# Designing a minibinder against BolA

The binder covers a surface of the DNA-binding transcriptional regulator BolA that runs from a helix, with exposed leucines flanked by arginines, onto the neighbouring strands and loops. The starting design, a 92-residue minibinder, meets it mainly through its second helix and the long loop before it. All structures and binding outcomes here come from computation, not measurement.

Target sequence: MIQQRIEEKLQQAFAPQHLAVINESYMHNVPEGSESHFKVVVVTPAFEGQRLLARHRAVNSALAHELANDIHALAIHTYTPQEWQAQQESAPASPNCKGGFHLG

Starting binder: MSEVERARRLWRELRRLARRLEREYRRRGLPLAEEIYEDVRNAGVLWNGLTAPEMLRIWEDIKEEIENGEPVDLRELRAGIRMARRFLRRVQ

Structure prediction before any mutation:
Amino acid sequence: MIQQRIEEKLQQAFAPQHLAVINESYMHNVPEGSESHFKVVVVTPAFEGQRLLARHRAVNSALAHELANDIHALAIHTYTPQEWQAQQESAPASPNCKGGFHLG
Amino acid sequence: MSEVERARRLWRELRRLARRLEREYRRRGLPLAEEIYEDVRNAGVLWNGLTAPEMLRIWEDIKEEIENGEPVDLRELRAGIRMARRFLRRVQ
Repeated sequence: MIQQRIEEKLQQAFAPQHLAVINESYMHNVPEGSESHFKVVVVTPAFEGQRLLARHRAVNSALAHELANDIHALAIHTYTPQEWQAQQESAPASPNCKGGFHLG
Repeated sequence: MSEVERARRLWRELRRLARRLEREYRRRGLPLAEEIYEDVRNAGVLWNGLTAPEMLRIWEDIKEEIENGEPVDLRELRAGIRMARRFLRRVQ
């Protein structure tokens, strides 16, 4: 599973306190069961002191193989734990974002 | 021309395109740059999937790199320009 490999690589690279890897292919005109469009949310203290550009370069580097060979699109959102906490305080409770499928 | 001067030219073009893209999205009532997806093999991976605030932060970070004389990745700047042009075509 491409999603599982992305999860493993981001865990190894960033040891995140919060990680979401969301298959968003269903939102696009692609066959059912596709793993072509992903959103990742990476929350780690390793991003402290890093500008957003540096964080995004690091995520792209960690997933270079998947971006070159497997997936069509990747949305990246990166936060320190402090930024993540502040974002949630400024927003209402998020809708439940469960994927809903196990293996396809 | 020095690499810094080349980077400044590319950044100004990117900023010009980004400002135009922002205006076109607002004119059409669309959320700016949310959930925009591109073929990452062709457009450069740095720019894919950014929200409007994230896109603006990335552009300011690039400007700061150039102004500080940091090593500049011209491929990233060129990819950003291509992406901005592709988005403009989609909203026109």

Each trial makes substitutions in the current lead, initially the starting binder, and is compared with it.

## Helix 2 and the target's leucines

Trial 1 is V45P/I58F. In the binder's loop, Val45 touches target Asn60 and Leu67, while Ile58 in helix 2 rests on target Leu52 and Leu53. Computed binding goes up, and both substitutions are kept. Proline retains valine's partners, and phenylalanine additionally reaches target His56. The broader ring plausibly covers this patch better, though the trial does not separate the two changes.

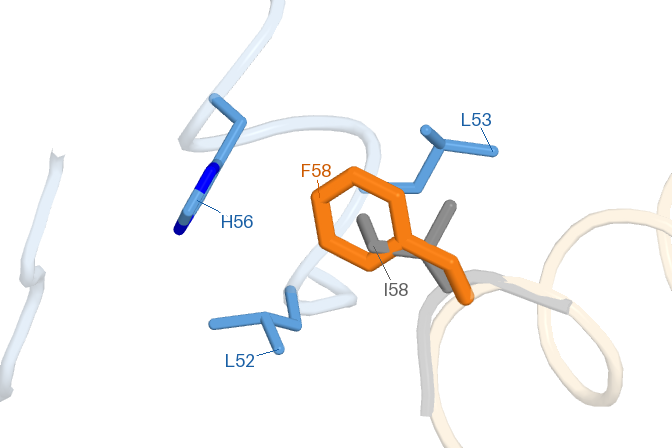
I58F beside target Leu52, Leu53 and His56, with the old side chain gray, the new one orange and target residues blue. In every panel, a dashed line is a polar contact in that particular model; the discussion ignores those that don't recur across predictions.

Trial 2, D61S, replaces a helix 2 aspartate that lies against target Arg51 and Leu53 and hydrogen-bonds to the backbone of Leu52 and Leu53. The variant is predicted to bind far worse and is dropped. It cannot be placed reliably on the target. A carboxylate suits the free backbone NH groups at the start of a helix, and short, neutral serine is probably a poor stand-in.

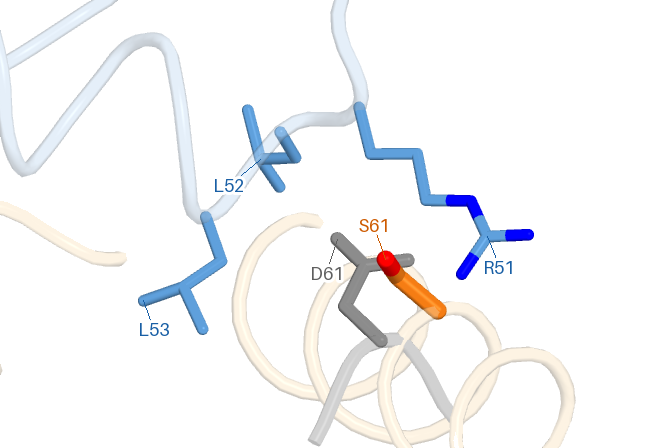
D61S with target Arg51, Leu52 and Leu53.

## The long loop and adjoining helix

Trial 3 makes L46K/N48S in the loop, where Leu46 contacts target Leu53, His56 and Arg57, and Asn48 touches target Ala73. Computed binding goes down, so the current lead stands. Lys46 loses His56 and brings a positive charge near target Arg57, while Ser48 only grazes target Leu74 and Ile76. Repulsion and poorer packing may both contribute.

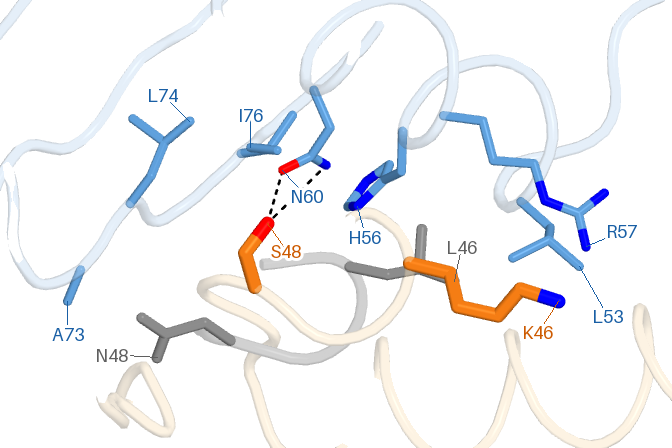
L46K/N48S with target residues including Leu53, His56, Arg57 and Ala73.

Trial 4, F58L/D61E, alters the ring on target Leu52, Leu53 and His56 and the aspartate bonded to the backbone beside it. The pair is predicted to bind worse and is set aside. Glu61 preserves the hydrogen bonds, but Leu58 falls short of His56. The cost could lie in that lost contact or in accommodating a longer acid.

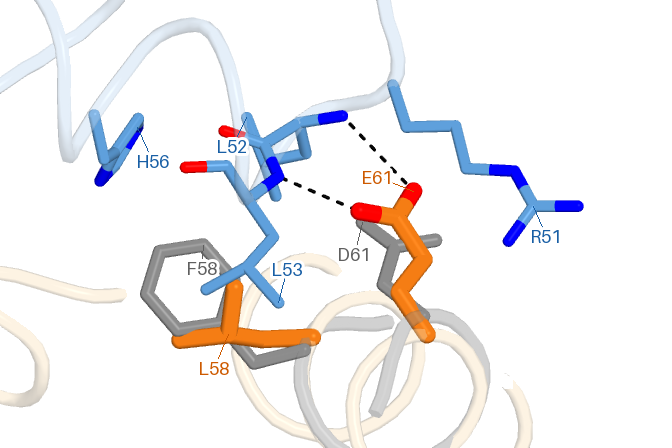
F58L/D61E with target Arg51, Leu52, Leu53 and His56.

Trial 5 is D39Y/V40I. Both original loop residues touch target His72; Val40 also meets target Ala73 and shares a backbone hydrogen bond with His72. Computed binding falls, and neither substitution stays. Neither new residue holds a lasting contact, the binder shifts, and its Glu35 loses a salt bridge to target Lys39 and a hydrogen bond to target His77. The added bulk may unseat the loop from the strands.

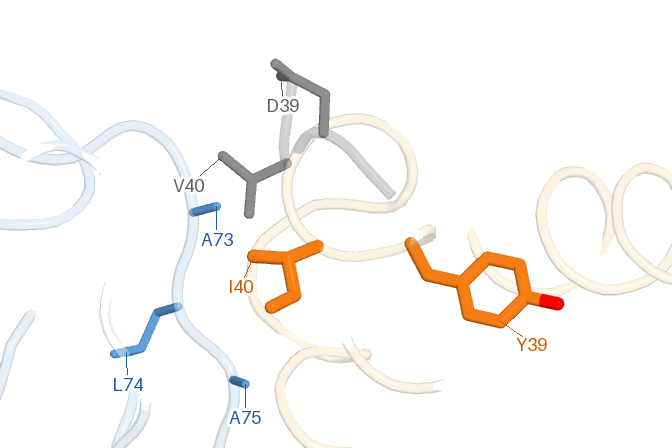
D39Y/V40I near target Ala73, Leu74 and Ala75, with the old binder laid onto the new pose.

## Along helix 2

Trial 6 combines E54D/F58L. Binder Glu54 touches target Leu52 and hydrogen-bonds to target His77, while Phe58 covers the leucine pair and His56. This design is predicted to bind worse, leaving the current lead in place. The smaller residues keep their leucine contacts but lose both histidines, suggesting that reach matters at one or both positions.

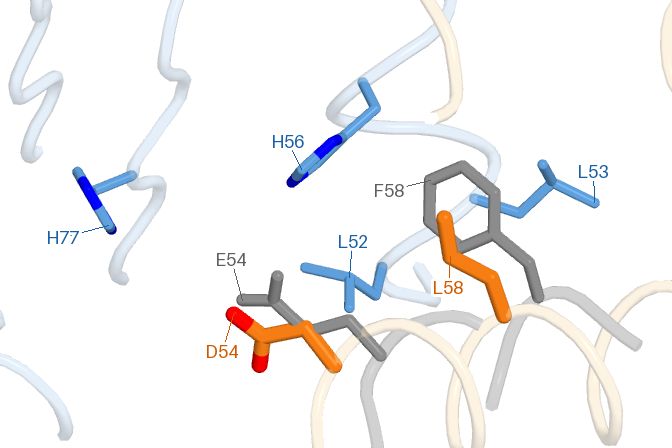
E54D/F58L with target Leu52, Leu53, His56 and His77.

In trial 7, E54Q turns that same glutamate, on target Leu52 and His77, into a neutral amide of similar length. Computed binding goes up, and Gln54 joins the current lead. It still touches Leu52 but now hydrogen-bonds to the backbone of target Ile76 and Gly104. Unlike a carboxylate, an amide can donate hydrogen bonds to backbone carbonyls, which may explain the gain.

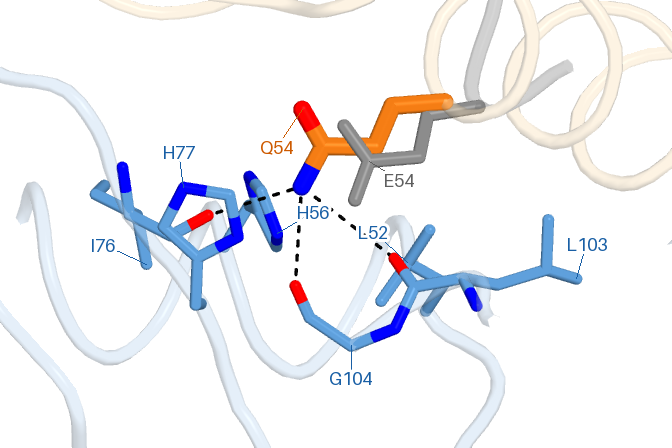
E54Q with target residues including Leu52, Ile76, His77 and Gly104.

Trial 8, D61K/I62V, changes the backbone-binding aspartate and its neighbour Ile62, which leans on target Leu53. Computed binding drops sharply, and the pair is discarded. No dependable bound arrangement emerges. Lysine cannot accept the aspartate's hydrogen bonds and would sit near positive target Arg51, a likely problem, although the smaller valine may add to it.

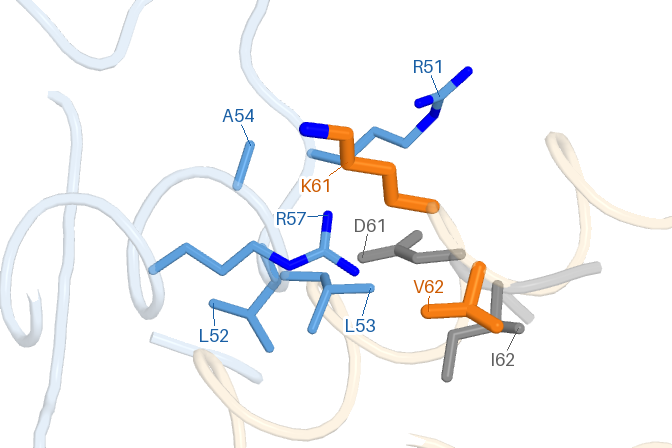
D61K/I62V laid onto the earlier design's pose, near target Arg51, Leu52 and Leu53.

Trial 9 is R57G/D61M. The binder's Arg57 lies against target Leu52, a turn away from Asp61 and its backbone bonds. The variant is predicted to bind much worse and is not kept. Met61 touches target Arg51 and Leu53 without hydrogen bonding, and Gly57 has no persistent contact. Both losses probably count, and glycine may also weaken the helix.

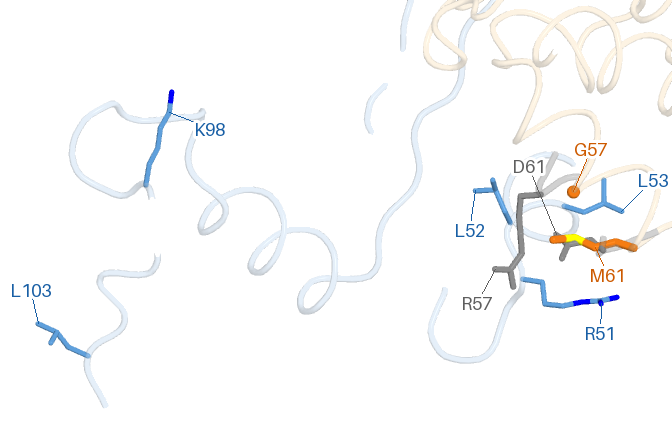
R57G/D61M with target residues including Arg51, Leu52 and Leu53.

Trial 10, A52I/W59V, changes two helix 2 residues that make no sustained contact with the target. Computed binding goes up by a large margin, and both are carried forward. The new residues do not engage the target either, and the binder's loop even loses hydrogen bonds to target His72. The contacts do not explain this gain; altered packing within the binder is one possibility.

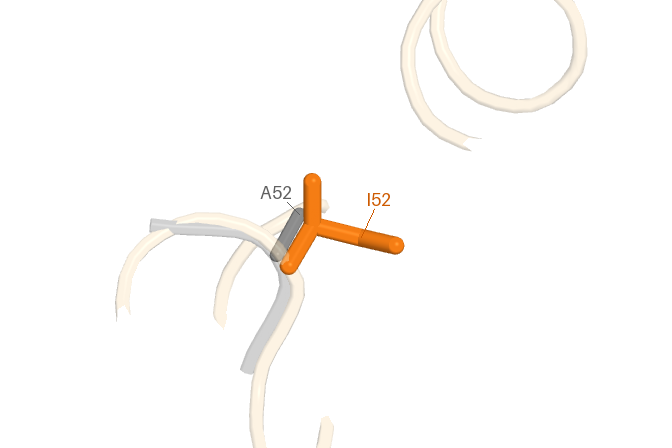
A52I, with no target residue close enough to be drawn.

Trial 11 makes Q54D/D61E. In the current lead, Gln54 touches target Leu52 and bonds to the backbone of target Ile76, while Asp61 bonds to that of the leucine pair. The result is predicted to bind far worse and is dropped. Asp54 loses the Ile76 bond and only brushes Leu52, whereas Glu61 keeps its bonds. This points toward position 54, though the longer acid at 61 could share the cost.

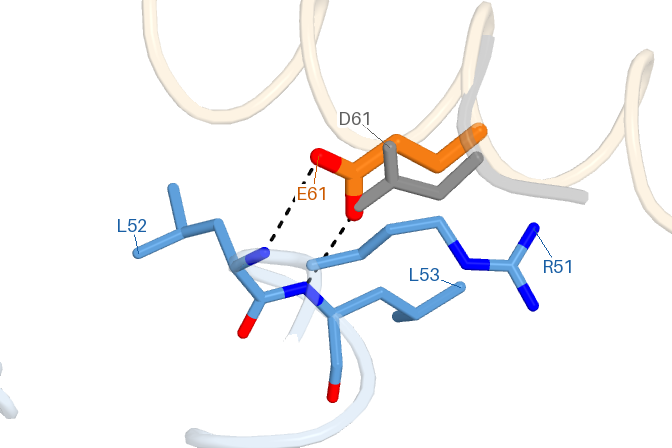
D61E with target Arg51, Leu52 and Leu53.

## Around the target's helix

Trial 12, L46N/F58I, replaces two binder residues that both contact target Leu53 and His56, with Phe58 also on Leu52. Computed binding goes down, and the current lead is unchanged. Ile58 keeps the ring's partners, while Asn46 trades its packing for a hydrogen bond to target Asn60. That polar contact apparently does not make up for reduced nonpolar cover.

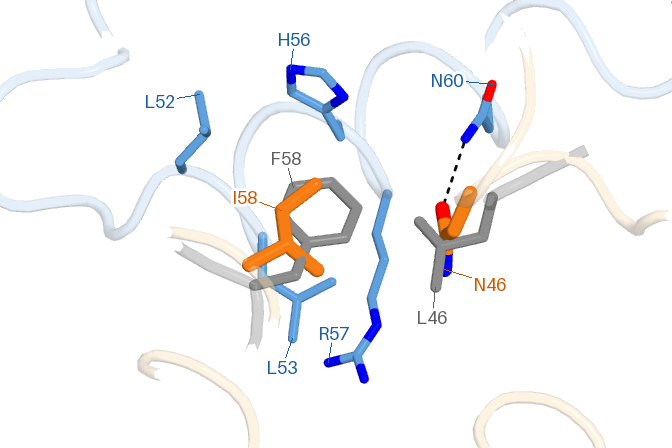
L46N/F58I with target Leu52, Leu53, His56, Arg57 and Asn60.

Trial 13 is E65Y/E70Y. Glu65 in helix 2 forms a salt bridge with target Arg57, and Glu70 in the following loop forms one with target Arg51. The variant is predicted to bind worse, so the glutamates stay. Tyr65 rests on target Leu53, and Tyr70 finds no regular partner. Losing charge pairing with the arginines is the likely cause.

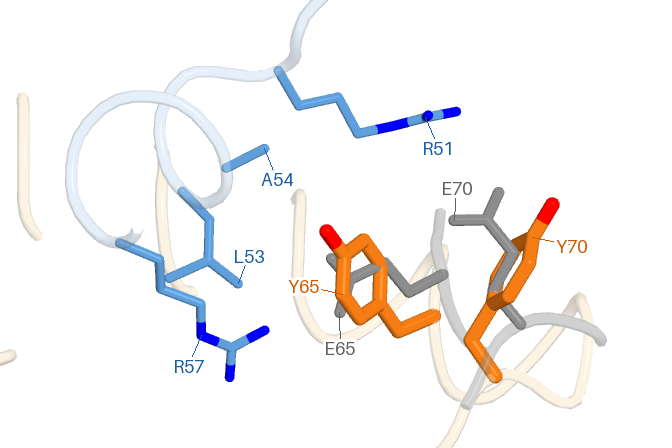
E65Y/E70Y with target Arg51, Leu53, Ala54 and Arg57.

Trial 14, R57M/F58L, changes binder Arg57, on target Leu52, and Phe58, on the leucine pair and His56. Computed binding falls steeply, and neither is adopted. Met57 still touches Leu52, but Leu58 and binder Leu46 both lose target His56. Uncovering that histidine may contribute, though the contacts alone do not account for the size of the drop.

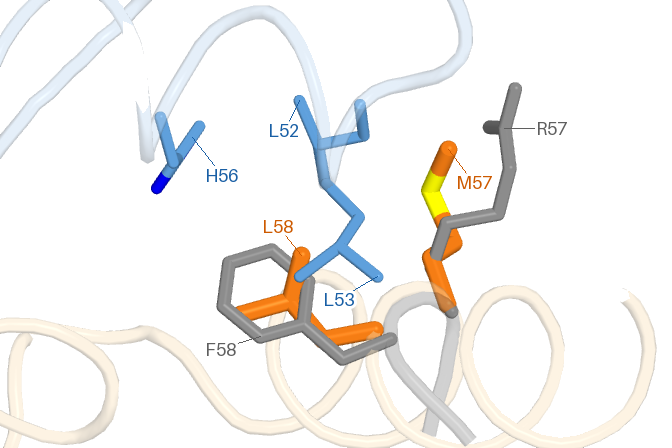
R57M/F58L with target Leu52, Leu53 and His56.

## The middle of the long loop

Trial 15 makes V40L/P45N, where Val40 touches target His72 and Pro45 touches target Asn60 and Leu67. Computed binding is about the same, and the current lead is retained. Neither new residue keeps a stable contact, but binder Ala43 now meets His72. The loop may be compensating, or the lost contacts may be worth little.

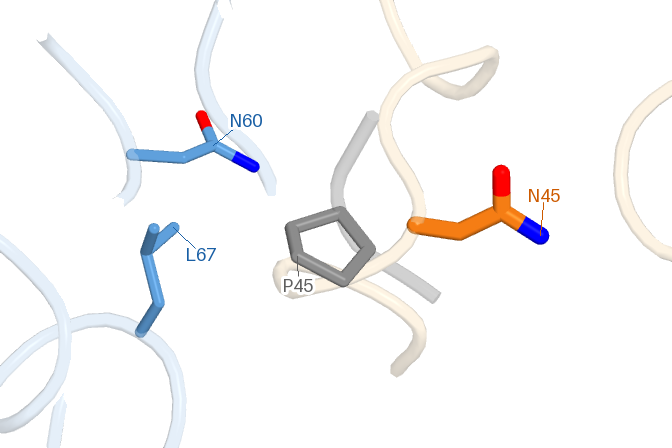
P45N with target Asn60 and Leu67.

Trial 16, P45F, replaces only the proline on target Asn60 and Leu67. The variant is predicted to bind about equally well and is not taken forward. Phe45 touches just Leu67, suggesting a tolerant position where a larger side chain adds little.

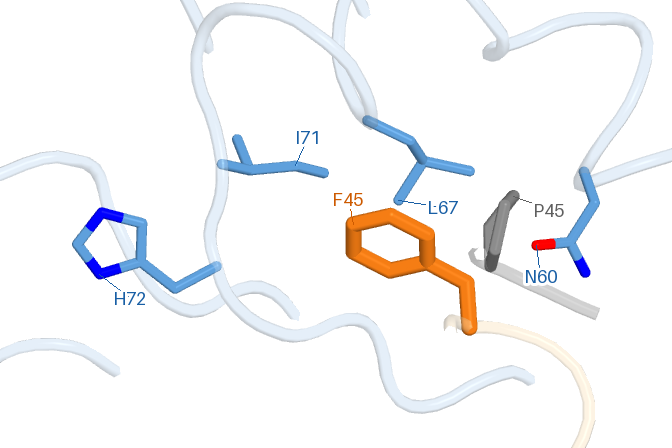
P45F with target Asn60, Leu67, Ile71 and His72.

## The whole interface

The best design comes from trial 10 and carries V45P/A52I/E54Q/I58F/W59V. It is predicted to bind far better than the starting binder, with a confidently modelled interface.

Final binder: MSEVERARRLWRELRRLARRLEREYRRRGLPLAEEIYEDVRNAGPLWNGLTIPQMLRFVEDIKEEIENGEPVDLRELRAGIRMARRFLRRVQ

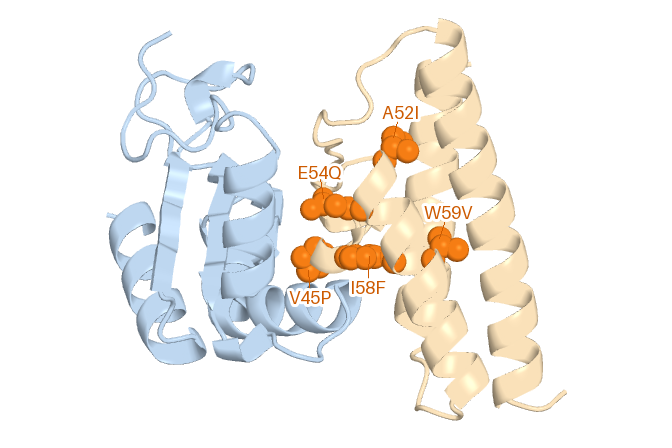
The final complex, with the target pale blue, the binder pale orange and side chains that differ from the start as orange spheres.

The predictions favor a binder centred on target Leu52 and Leu53. Binder position 61 calls for aspartate to hydrogen-bond to their backbone: serine alone is very costly, and every pair containing glutamate, lysine or methionine there also lowers computed binding. At binder position 54, glutamine reaches the backbone of target Ile76 and is preferred over glutamate, while both pairs containing aspartate fare worse.

Around these, the predictions favor nonpolar Phe58 and Leu46 over target Leu53 and His56, and acidic Glu65 and Glu70 facing the target's arginines, with binder Arg57 left in place. All of that evidence comes from paired substitutions. Binder Ile52 and Val59 are favored together despite making no lasting target contact, and position 45 accepts varied side chains. The changes to avoid are those that bring positive charge near target Arg51 or Arg57, shorten the side chains covering the leucine patch, or add bulk at binder positions 39 and 40 together.